# A nanobody against a phage gp6-like head-tail connector protein

How does a binder hold a surface where exposed hydrocarbon lies among charged side chains? That was the problem posed by this site on the phage gp6-like head-tail connector protein from Comamonadaceae. Its helices presented leucine, proline and valine alongside glutamate and arginine, and a neighboring loop offered backbone groups that need hydrogen-bond partners when buried.

Every structure and outcome here came from a prediction model, so each is a plausible estimate and none was measured.

Target sequence: MTIISIEEARHHLRVEPDYPAEQVLPYLEGAESLAQRYLNRRVFATQAELDVARQSMVASLQTAAEARDDALEAARQVADCVAREMLTKQAHAIYADAVAEQRRVARGMVIEPHVRNGILLILGHLDENRETVARGISVADLPMGAIYFLRPSRVDWGI

Starting nanobody: QVQLVESGGGLVRPGGSLRLSCAASGSTFGILSMGWYRQAPGKQRELVARISNDGSTDYADSVKGRFTISRDNAKNAVYLQMNSLKPEDTAVYYCNALKISDILREYWGQGTQVTVSS

Modelled complex:
């Protein structure tokens, strides 16, 4: 489920109300994810969703730790030392990603108008530049208008 | 780096069924959604079905009620159950994944042929 409704996304892109959702949803999901990466926080449509996500943090970290430990045990069974080392590094990296995601949930926010506007500007950018999504877009590639709206809610690393 | 591997394509008679599978391997953390696209000769690639991480699904109008997308989160795999197949469903079917890590990027499989004919 997206933070911004498909109907609002269609309106922003100036397409018809019945414009195929499949032409919009991937780019809306991408725009929301890029905005959350820039903000360094997760964004939720409602306070209830934020509260549930925070309440689930311990269980999510326990699940990620168990997955890491299982991957490390499997890696220990690999005879080739280069492959074993790479699998060990992968297990730790995936766990670190899970921890970073939970930290973004802990600093999460309920969507506000300026964040909504920032997401919609990113959506428009992705829609106009679909080939660039195929090649990859980072937060460094975000349009300055979107950054203007998002920056007041950004949390720096280490908070 | 995500690798997508499709399977389950083939030749089938009208009214028949096929089940397509797509497994994501490599660095699969950060996958936002996965789906199936298809391309018939001389036509543009079109979305068939898509499933997001929260289980939300979306289908092209031409396949609603006949096709069902599902996901196995533990395996990072998606499945397309295709029932009541018609000749117009003949196409190469491609798995797609949208992922974010340091970058937002789409990934594509190599495609699997589905042919519906007598």
């Amino acid at each position: 489920m997206t933070i911004i409704s498909i109907e609002e996304a269609r309106h922003h892109l100036r397409v018809e109300p019945d414009y195929p959702a499949e032409q919009v949803l991937p780019y809306l999901e991408g725009a929301e994810s890029l905005a959350q990466r820039y903000l360094n926080r997760r964004v939720f449509a409602t306070q209830a969703e934020l509260d549930v996500a925070r309440q689930s943090m311990v269980a999510s970290l326990q699940t990620a730790a168990e997955a890491r430990d299982d991957a490390l045990e499997a890696a220990r069974q690999v005879a080739d030392c280069v492959a074993r080392e790479m699998l060990t590094k992968q297990a730790h990296a995936i766990y670190a990603d899970a921890v970073a995601e939970q930290r973004r949930v802990a600093r999460g926010m309920v969507i506000e108008p300026h964040v909504r506007n920032g997401i919609l500007l990113i959506l428009g950018h992705l829609d106009e530049n679909r080939e660039t999504v195929a090649r990859g877009i980072s937060v460094a590639d975000l349009p300055m208008g979107a950054i203007y709206f998002l920056r007041p809610s950004r949390v720096d690393w280490g908070i | 780096q995500v690798q997508l591997v499709e399977s389950g394509g083939g030749l089938v008679r009208p009214g028949g069924s096929l089940r397509l599978s797509c497994a994501a391997s490599g660095s699969t953390f950060g996958i936002l959604s996965m789906g199936w696209y298809r391309q018939a000769p001389g036509k543009q690639r079109e979305l068939v079905a898509r499933i997001s991480n929260d289980g939300s699904t979306d289908y092209a109008d031409s396949v609603k009620g006949r096709f069902t997308i599902s996901r196995d989160n533990a395996k990072n795999a998606v499945y397309l159950q295709m029932n009541s197949l018609k000749p117009e469903d003949t196409a190469v079917y491609y798995c797609n994944a949208l992922k974010i890590s340091d970058i937002l990027r789409e990934y594509w499989g190599q495609g699997t042929q589905v042919t519906v004919s007598s």

Residues are numbered sequentially along each chain, without an antibody numbering scheme. Each round was compared with the baseline, the best design up to that point.

## Round 1: D54S

D54S, in CDR2, made the nanobody far less likely to bind, by the model. Asp54 had formed a hydrogen bond to the backbone of the target's Met1, and with serine the model could not place the binder reliably. Serine can also hydrogen-bond, but it is shorter and uncharged, so it may have been a poor substitute for the carboxylate. Asp54 stayed.

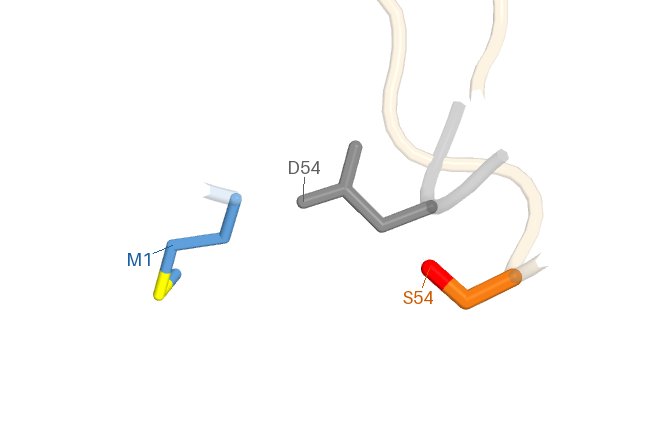
D54S beside target Met1, with the old side chain in gray, the new one in orange and the target in blue. The close-ups each come from a single predicted structure, whose polar contacts are dashed; only those that persist from model to model count as bonds in the text.

## Round 2: L104M

With L104M, in CDR3, the model judged binding less likely. Leu104 had nestled against target Gly30, Leu34, Leu126 and Val133, while its backbone hydrogen-bonded to that of Ile137. The variant had no dependable pose. Methionine is also hydrophobic, which suggests that leucine's branched, less flexible shape mattered, and leucine was kept.

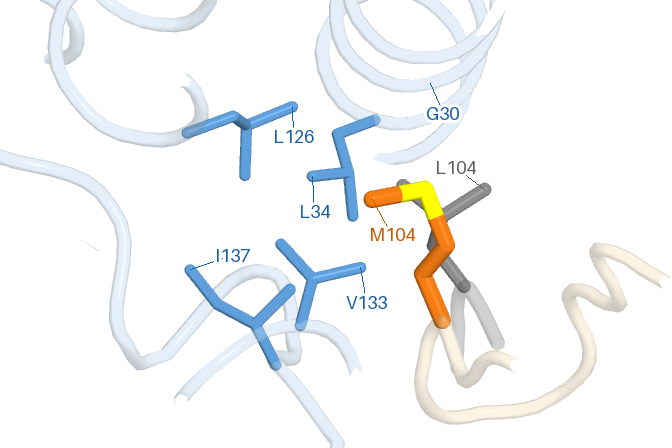
L104M with target Gly30, Leu34, Leu126, Val133 and Ile137.

## Round 3: S101Q

The CDR3 mutation S101Q sharply lowered the predicted chance of binding and was discarded. Ser101 had hydrogen-bonded to target Arg37 through its backbone, which glutamine could do in principle, so that contact alone did not explain why the pose became uncertain. Perhaps the longer side chain disturbed the loop.

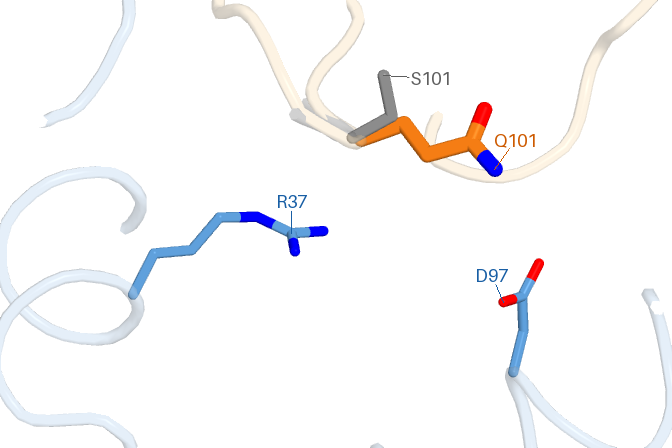
S101Q with target Arg37 and Asp97.

## Round 4: R105E

R105E reversed a charge in CDR3, and the model found the result much less likely to bind. Arg105 had lain against target Arg135 and Gly136. A glutamate near an arginine might look attractive, yet no convincing complex emerged, so simple charge matching seemed a poor guide here. The baseline was unchanged.

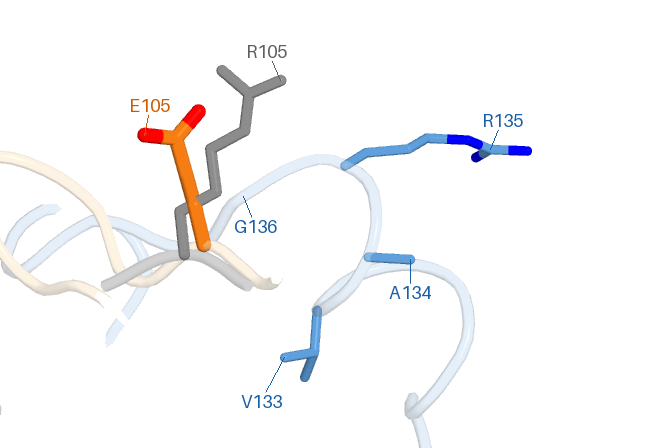
R105E with target Val133, Ala134, Arg135 and Gly136.

## Round 5: D58Y

D58Y, in CDR2, made the nanobody more likely to bind, by the model. Asp58 had touched target Leu25 while sitting close to the like charge of Glu22. Tyr58 rested on target Ala21 and Leu25, plausibly relieving the repulsion while covering more nonpolar surface. Elsewhere, binder Leu104 gained packing against target Ile137, and binder Ile100 lost touch with target Leu34. This design became the baseline.

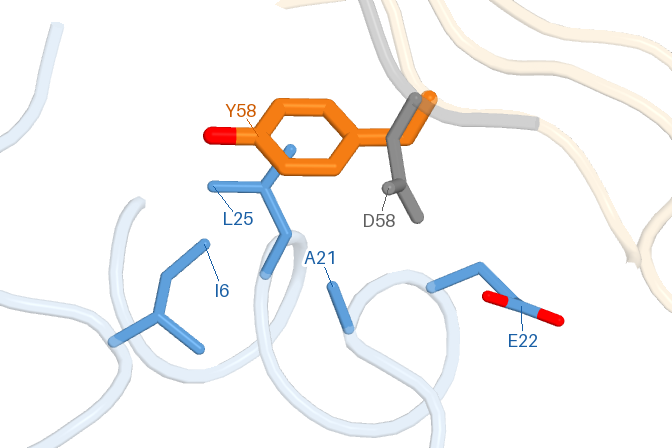
D58Y with target Ile6, Ala21, Glu22 and Leu25.

## Round 6: S33Y and D102E

Together, S33Y in CDR1 and D102E in CDR3 left binding far less likely in the prediction, with no trustworthy pose. The binder's Ser33 had hydrogen-bonded to target Glu29, whereas its Asp102 only grazed target Arg37 and Ser138. Crowding by the tyrosine ring was a reasonable suspicion, but this round could not separate the mutations. Neither was kept.

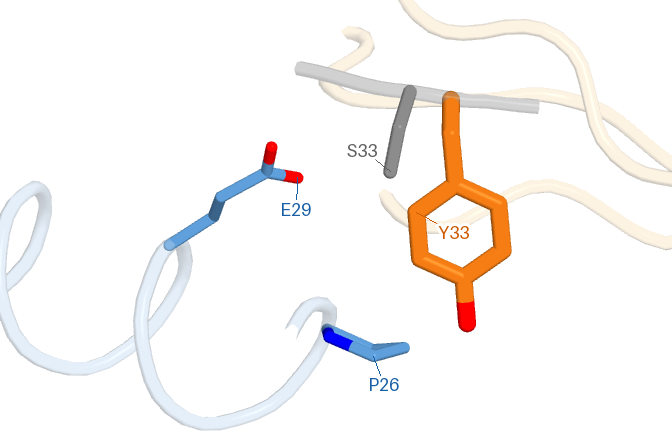
S33Y with target Pro26 and Glu29.

## Round 7: S33D

The model rated S33D, on its own, far less likely to bind. The mutation replaced the hydroxyl that bonded to target Glu29 with a carboxylate, and the binder's placement became uncertain. Losing a hydrogen-bond donor and bringing negative charges together probably both hurt. Serine remained.

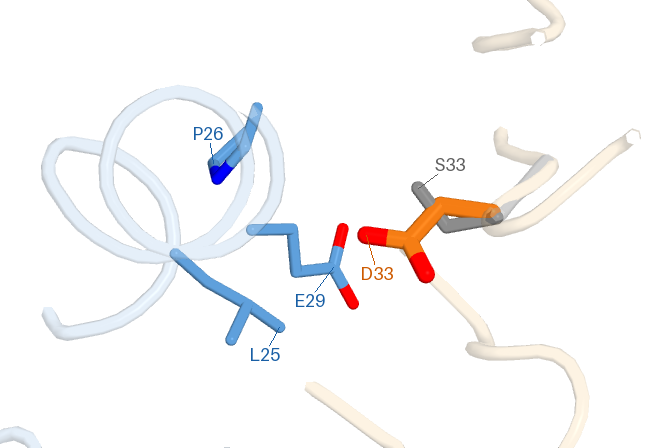
S33D laid onto the earlier design's pose, with target Leu25, Pro26 and Glu29.

## Round 8: L32I and S56Y

Pairing L32I in CDR1 with S56Y in CDR2 raised the modelled likelihood of binding. Leu32 had leaned on the target's Ser33, while Ile32 met target Glu29. Ser56 by then only brushed target Met1, and Tyr56 packed against it, as a broad ring can against methionine. Binder Glu106 also gained contact with target Ala134, although binder Ser52 lost its hydrogen bond to Glu29.

Better packing may have outweighed that loss, but neither mutation could be credited alone. Both joined Tyr58 in the baseline.

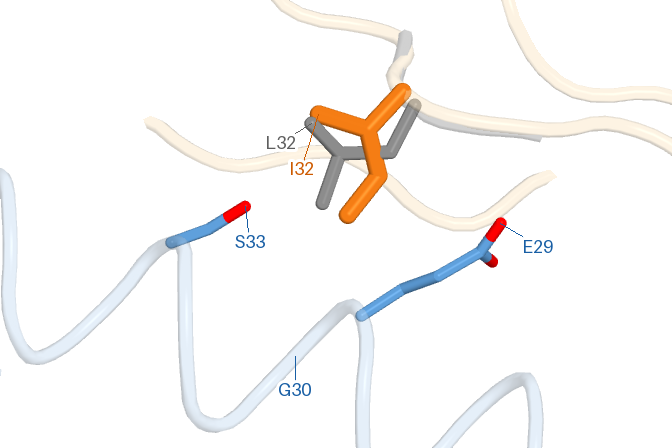
L32I with target Glu29, Gly30 and Ser33.

## Round 9: R105Y

R105Y gave a design that was far less likely to bind, according to the model. Where arginine had stretched along target Arg135 and Gly136, tyrosine yielded no reliable arrangement. A large side chain was apparently not enough, and the mutation was dropped.

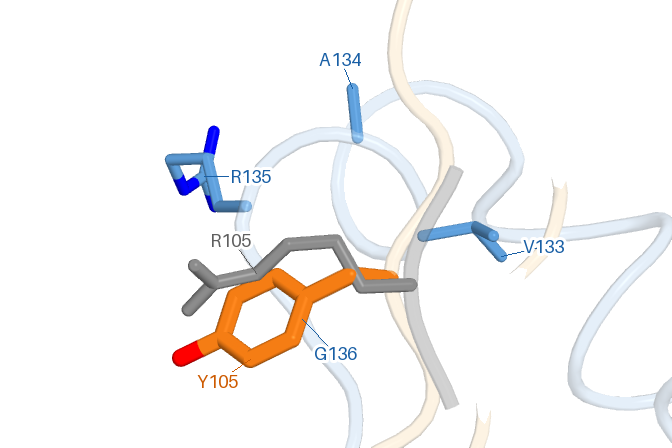
R105Y with target Val133, Ala134, Arg135 and Gly136.

## Round 10: R105Q

With R105Q, the predicted chance of binding fell steeply, and the model could not settle on a pose. Acidic, aromatic and neutral polar residues had now all failed to replace Arg105 against target Arg135 and Gly136. Its reach or its guanidinium group probably mattered, so arginine stayed.

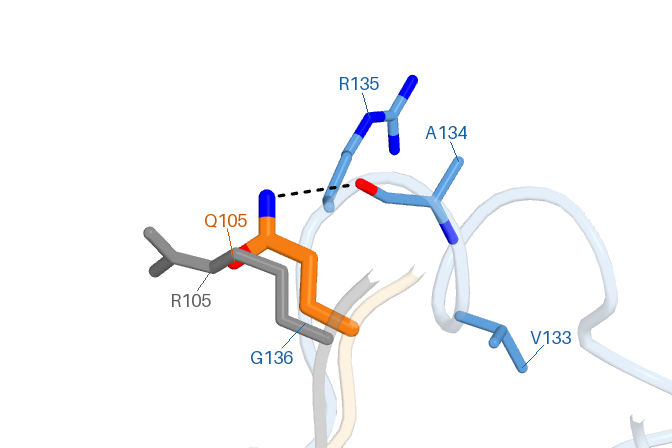
R105Q with target Val133, Ala134, Arg135 and Gly136.

## Round 11: I103T

I103T, in CDR3, left the nanobody about as likely to bind as the baseline, by the model. Threonine touched target Ile137 and Ser138 as isoleucine had, perhaps because both branch at the beta carbon. Binder Leu104 lost its packing against target Ile137, and binder Glu106 its contact with target Ala134, at no clear cost. The baseline kept Ile103.

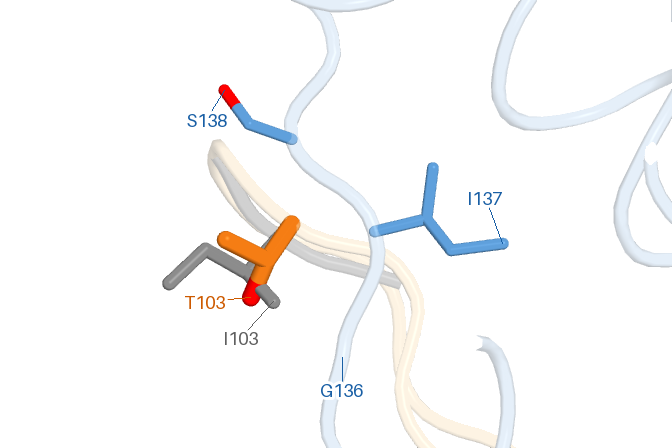
I103T with target Gly136, Ile137 and Ser138.

## Round 12: S33A

S33A removed a hydroxyl from CDR1, and binding became far less likely in the model. Ala33 scarcely reached target Glu29, serine's hydrogen-bond partner, and the interface shifted. Binder Arg50 gained contact with Glu29, and binder Asp54 traded its bond to the target's Met1 backbone for a salt bridge with target Arg42. Binder Phe29 and Ile32 lost their respective contacts with target Ala98 and Glu29.

Alanine brought neither bulk nor charge, so the simplest reading of all the replacements here was that a small hydrogen-bond donor was needed. Ser33 was retained.

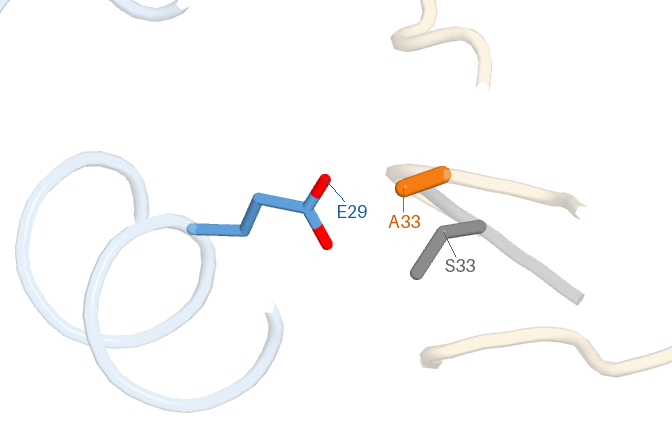
S33A with target Glu29.

## Round 13: E106M

After E106M, in CDR3, the nanobody was far more likely to bind, by the model. Glu106 had touched target Val133 and Ala134, with a backbone-to-backbone hydrogen bond to Val133. Met106 kept that bond and the valine contact, and reached target Pro26 in place of Ala134. A flexible, nonpolar side chain probably suited the space between proline and valine better than a carboxylate, which is costly to strip of water. Met106 entered the baseline.

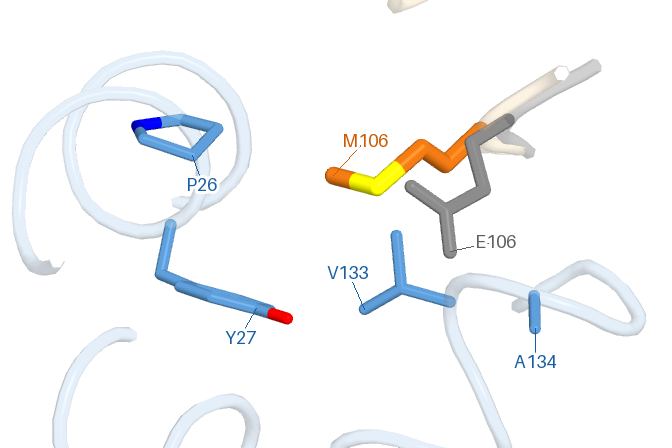
E106M with target Pro26, Tyr27, Val133 and Ala134.

## Round 14: L98V

L98V shortened a CDR3 side chain, and the model considered binding much less likely. Leu98 had rested against target Pro26 and Glu29, whereas the valine variant could not be positioned with confidence. Valine may simply have fallen short of that helix. Leucine stayed.

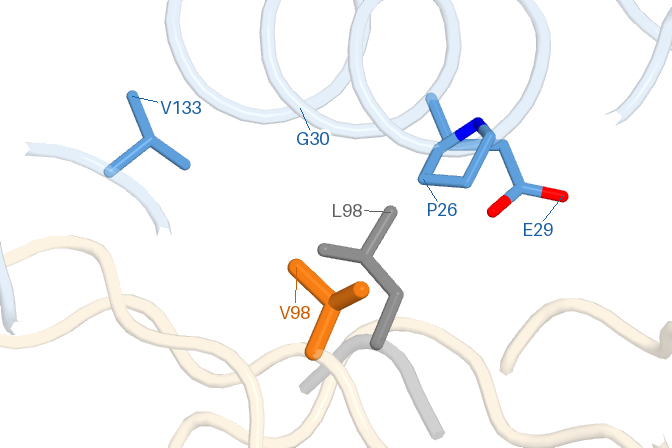
L98V with target Pro26, Glu29, Gly30 and Val133.

## Round 15: Y56I and D102Q

Combining Y56I in CDR2 with D102Q in CDR3 made predicted binding less likely. Ile56 still lay against target Met1, and Gln102, like the aspartate before it, only skimmed target Ser138. The contacts did not explain the decline or show which mutation caused it. Neither was carried forward.

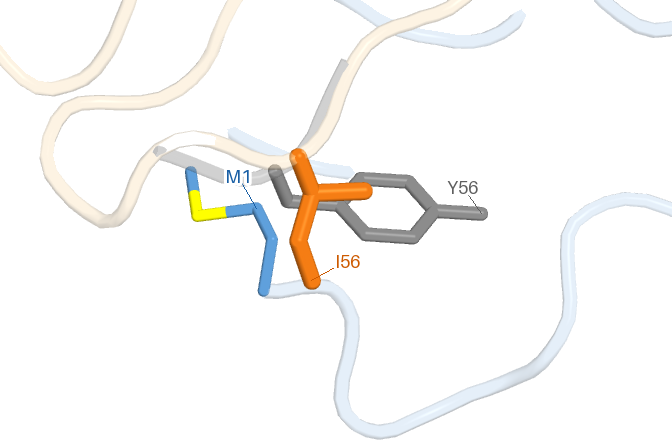
Y56I with target Met1.

## The design with L32I, S56Y, D58Y and E106M

The best design overall came from round 13 and was, by the model, far more likely to bind than the starting nanobody. In its confidently predicted interface, binder Arg50 formed a salt bridge with target Glu29, and binder Arg105 hydrogen-bonded to the backbone of target Ala134.

Final sequence: QVQLVESGGGLVRPGGSLRLSCAASGSTFGIISMGWYRQAPGKQRELVARISNDGYTYYADSVKGRFTISRDNAKNAVYLQMNSLKPEDTAVYYCNALKISDILRMYWGQGTQVTVSS

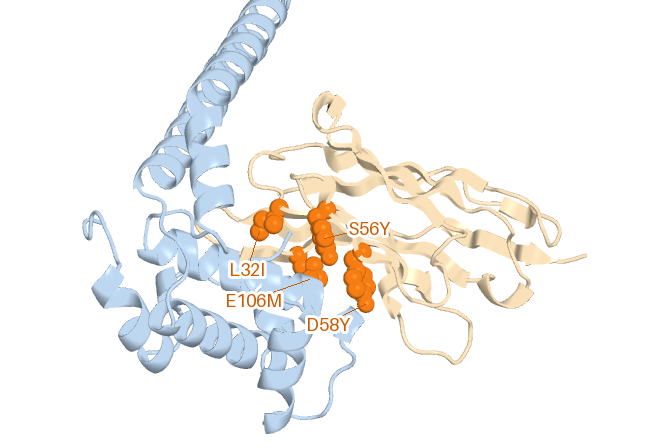
The whole final complex, with the target in pale blue, the binder in pale orange and the side chains changed by L32I, S56Y, D58Y and E106M as orange spheres.

## What this target wants from a binder

The predictions favored well-fitted nonpolar side chains in CDR3: Leu98 and Met106 around target Pro26, and Leu104 against target Gly30, Leu34 and Ile137. That loop's backbone also bonded to target Arg37, Val133 and Ile137. In CDR2 they preferred Tyr58 on target Ile6 and Leu25, and Tyr56 on target Met1, though the latter was favored only as a pair with Ile32.

Among the binder's polar residues, they favored the small hydroxyl of Ser33 facing target Glu29, Asp54 at the target's Met1 backbone, a compact Ser101 and a full-length Arg105. Position 103 tolerated threonine.

The predictions argued against acidic side chains at binder positions 33, 58, 105 and 106, against losing the serine at 33, and against assuming that a similar hydrophobic residue could replace leucine at 98 or 104.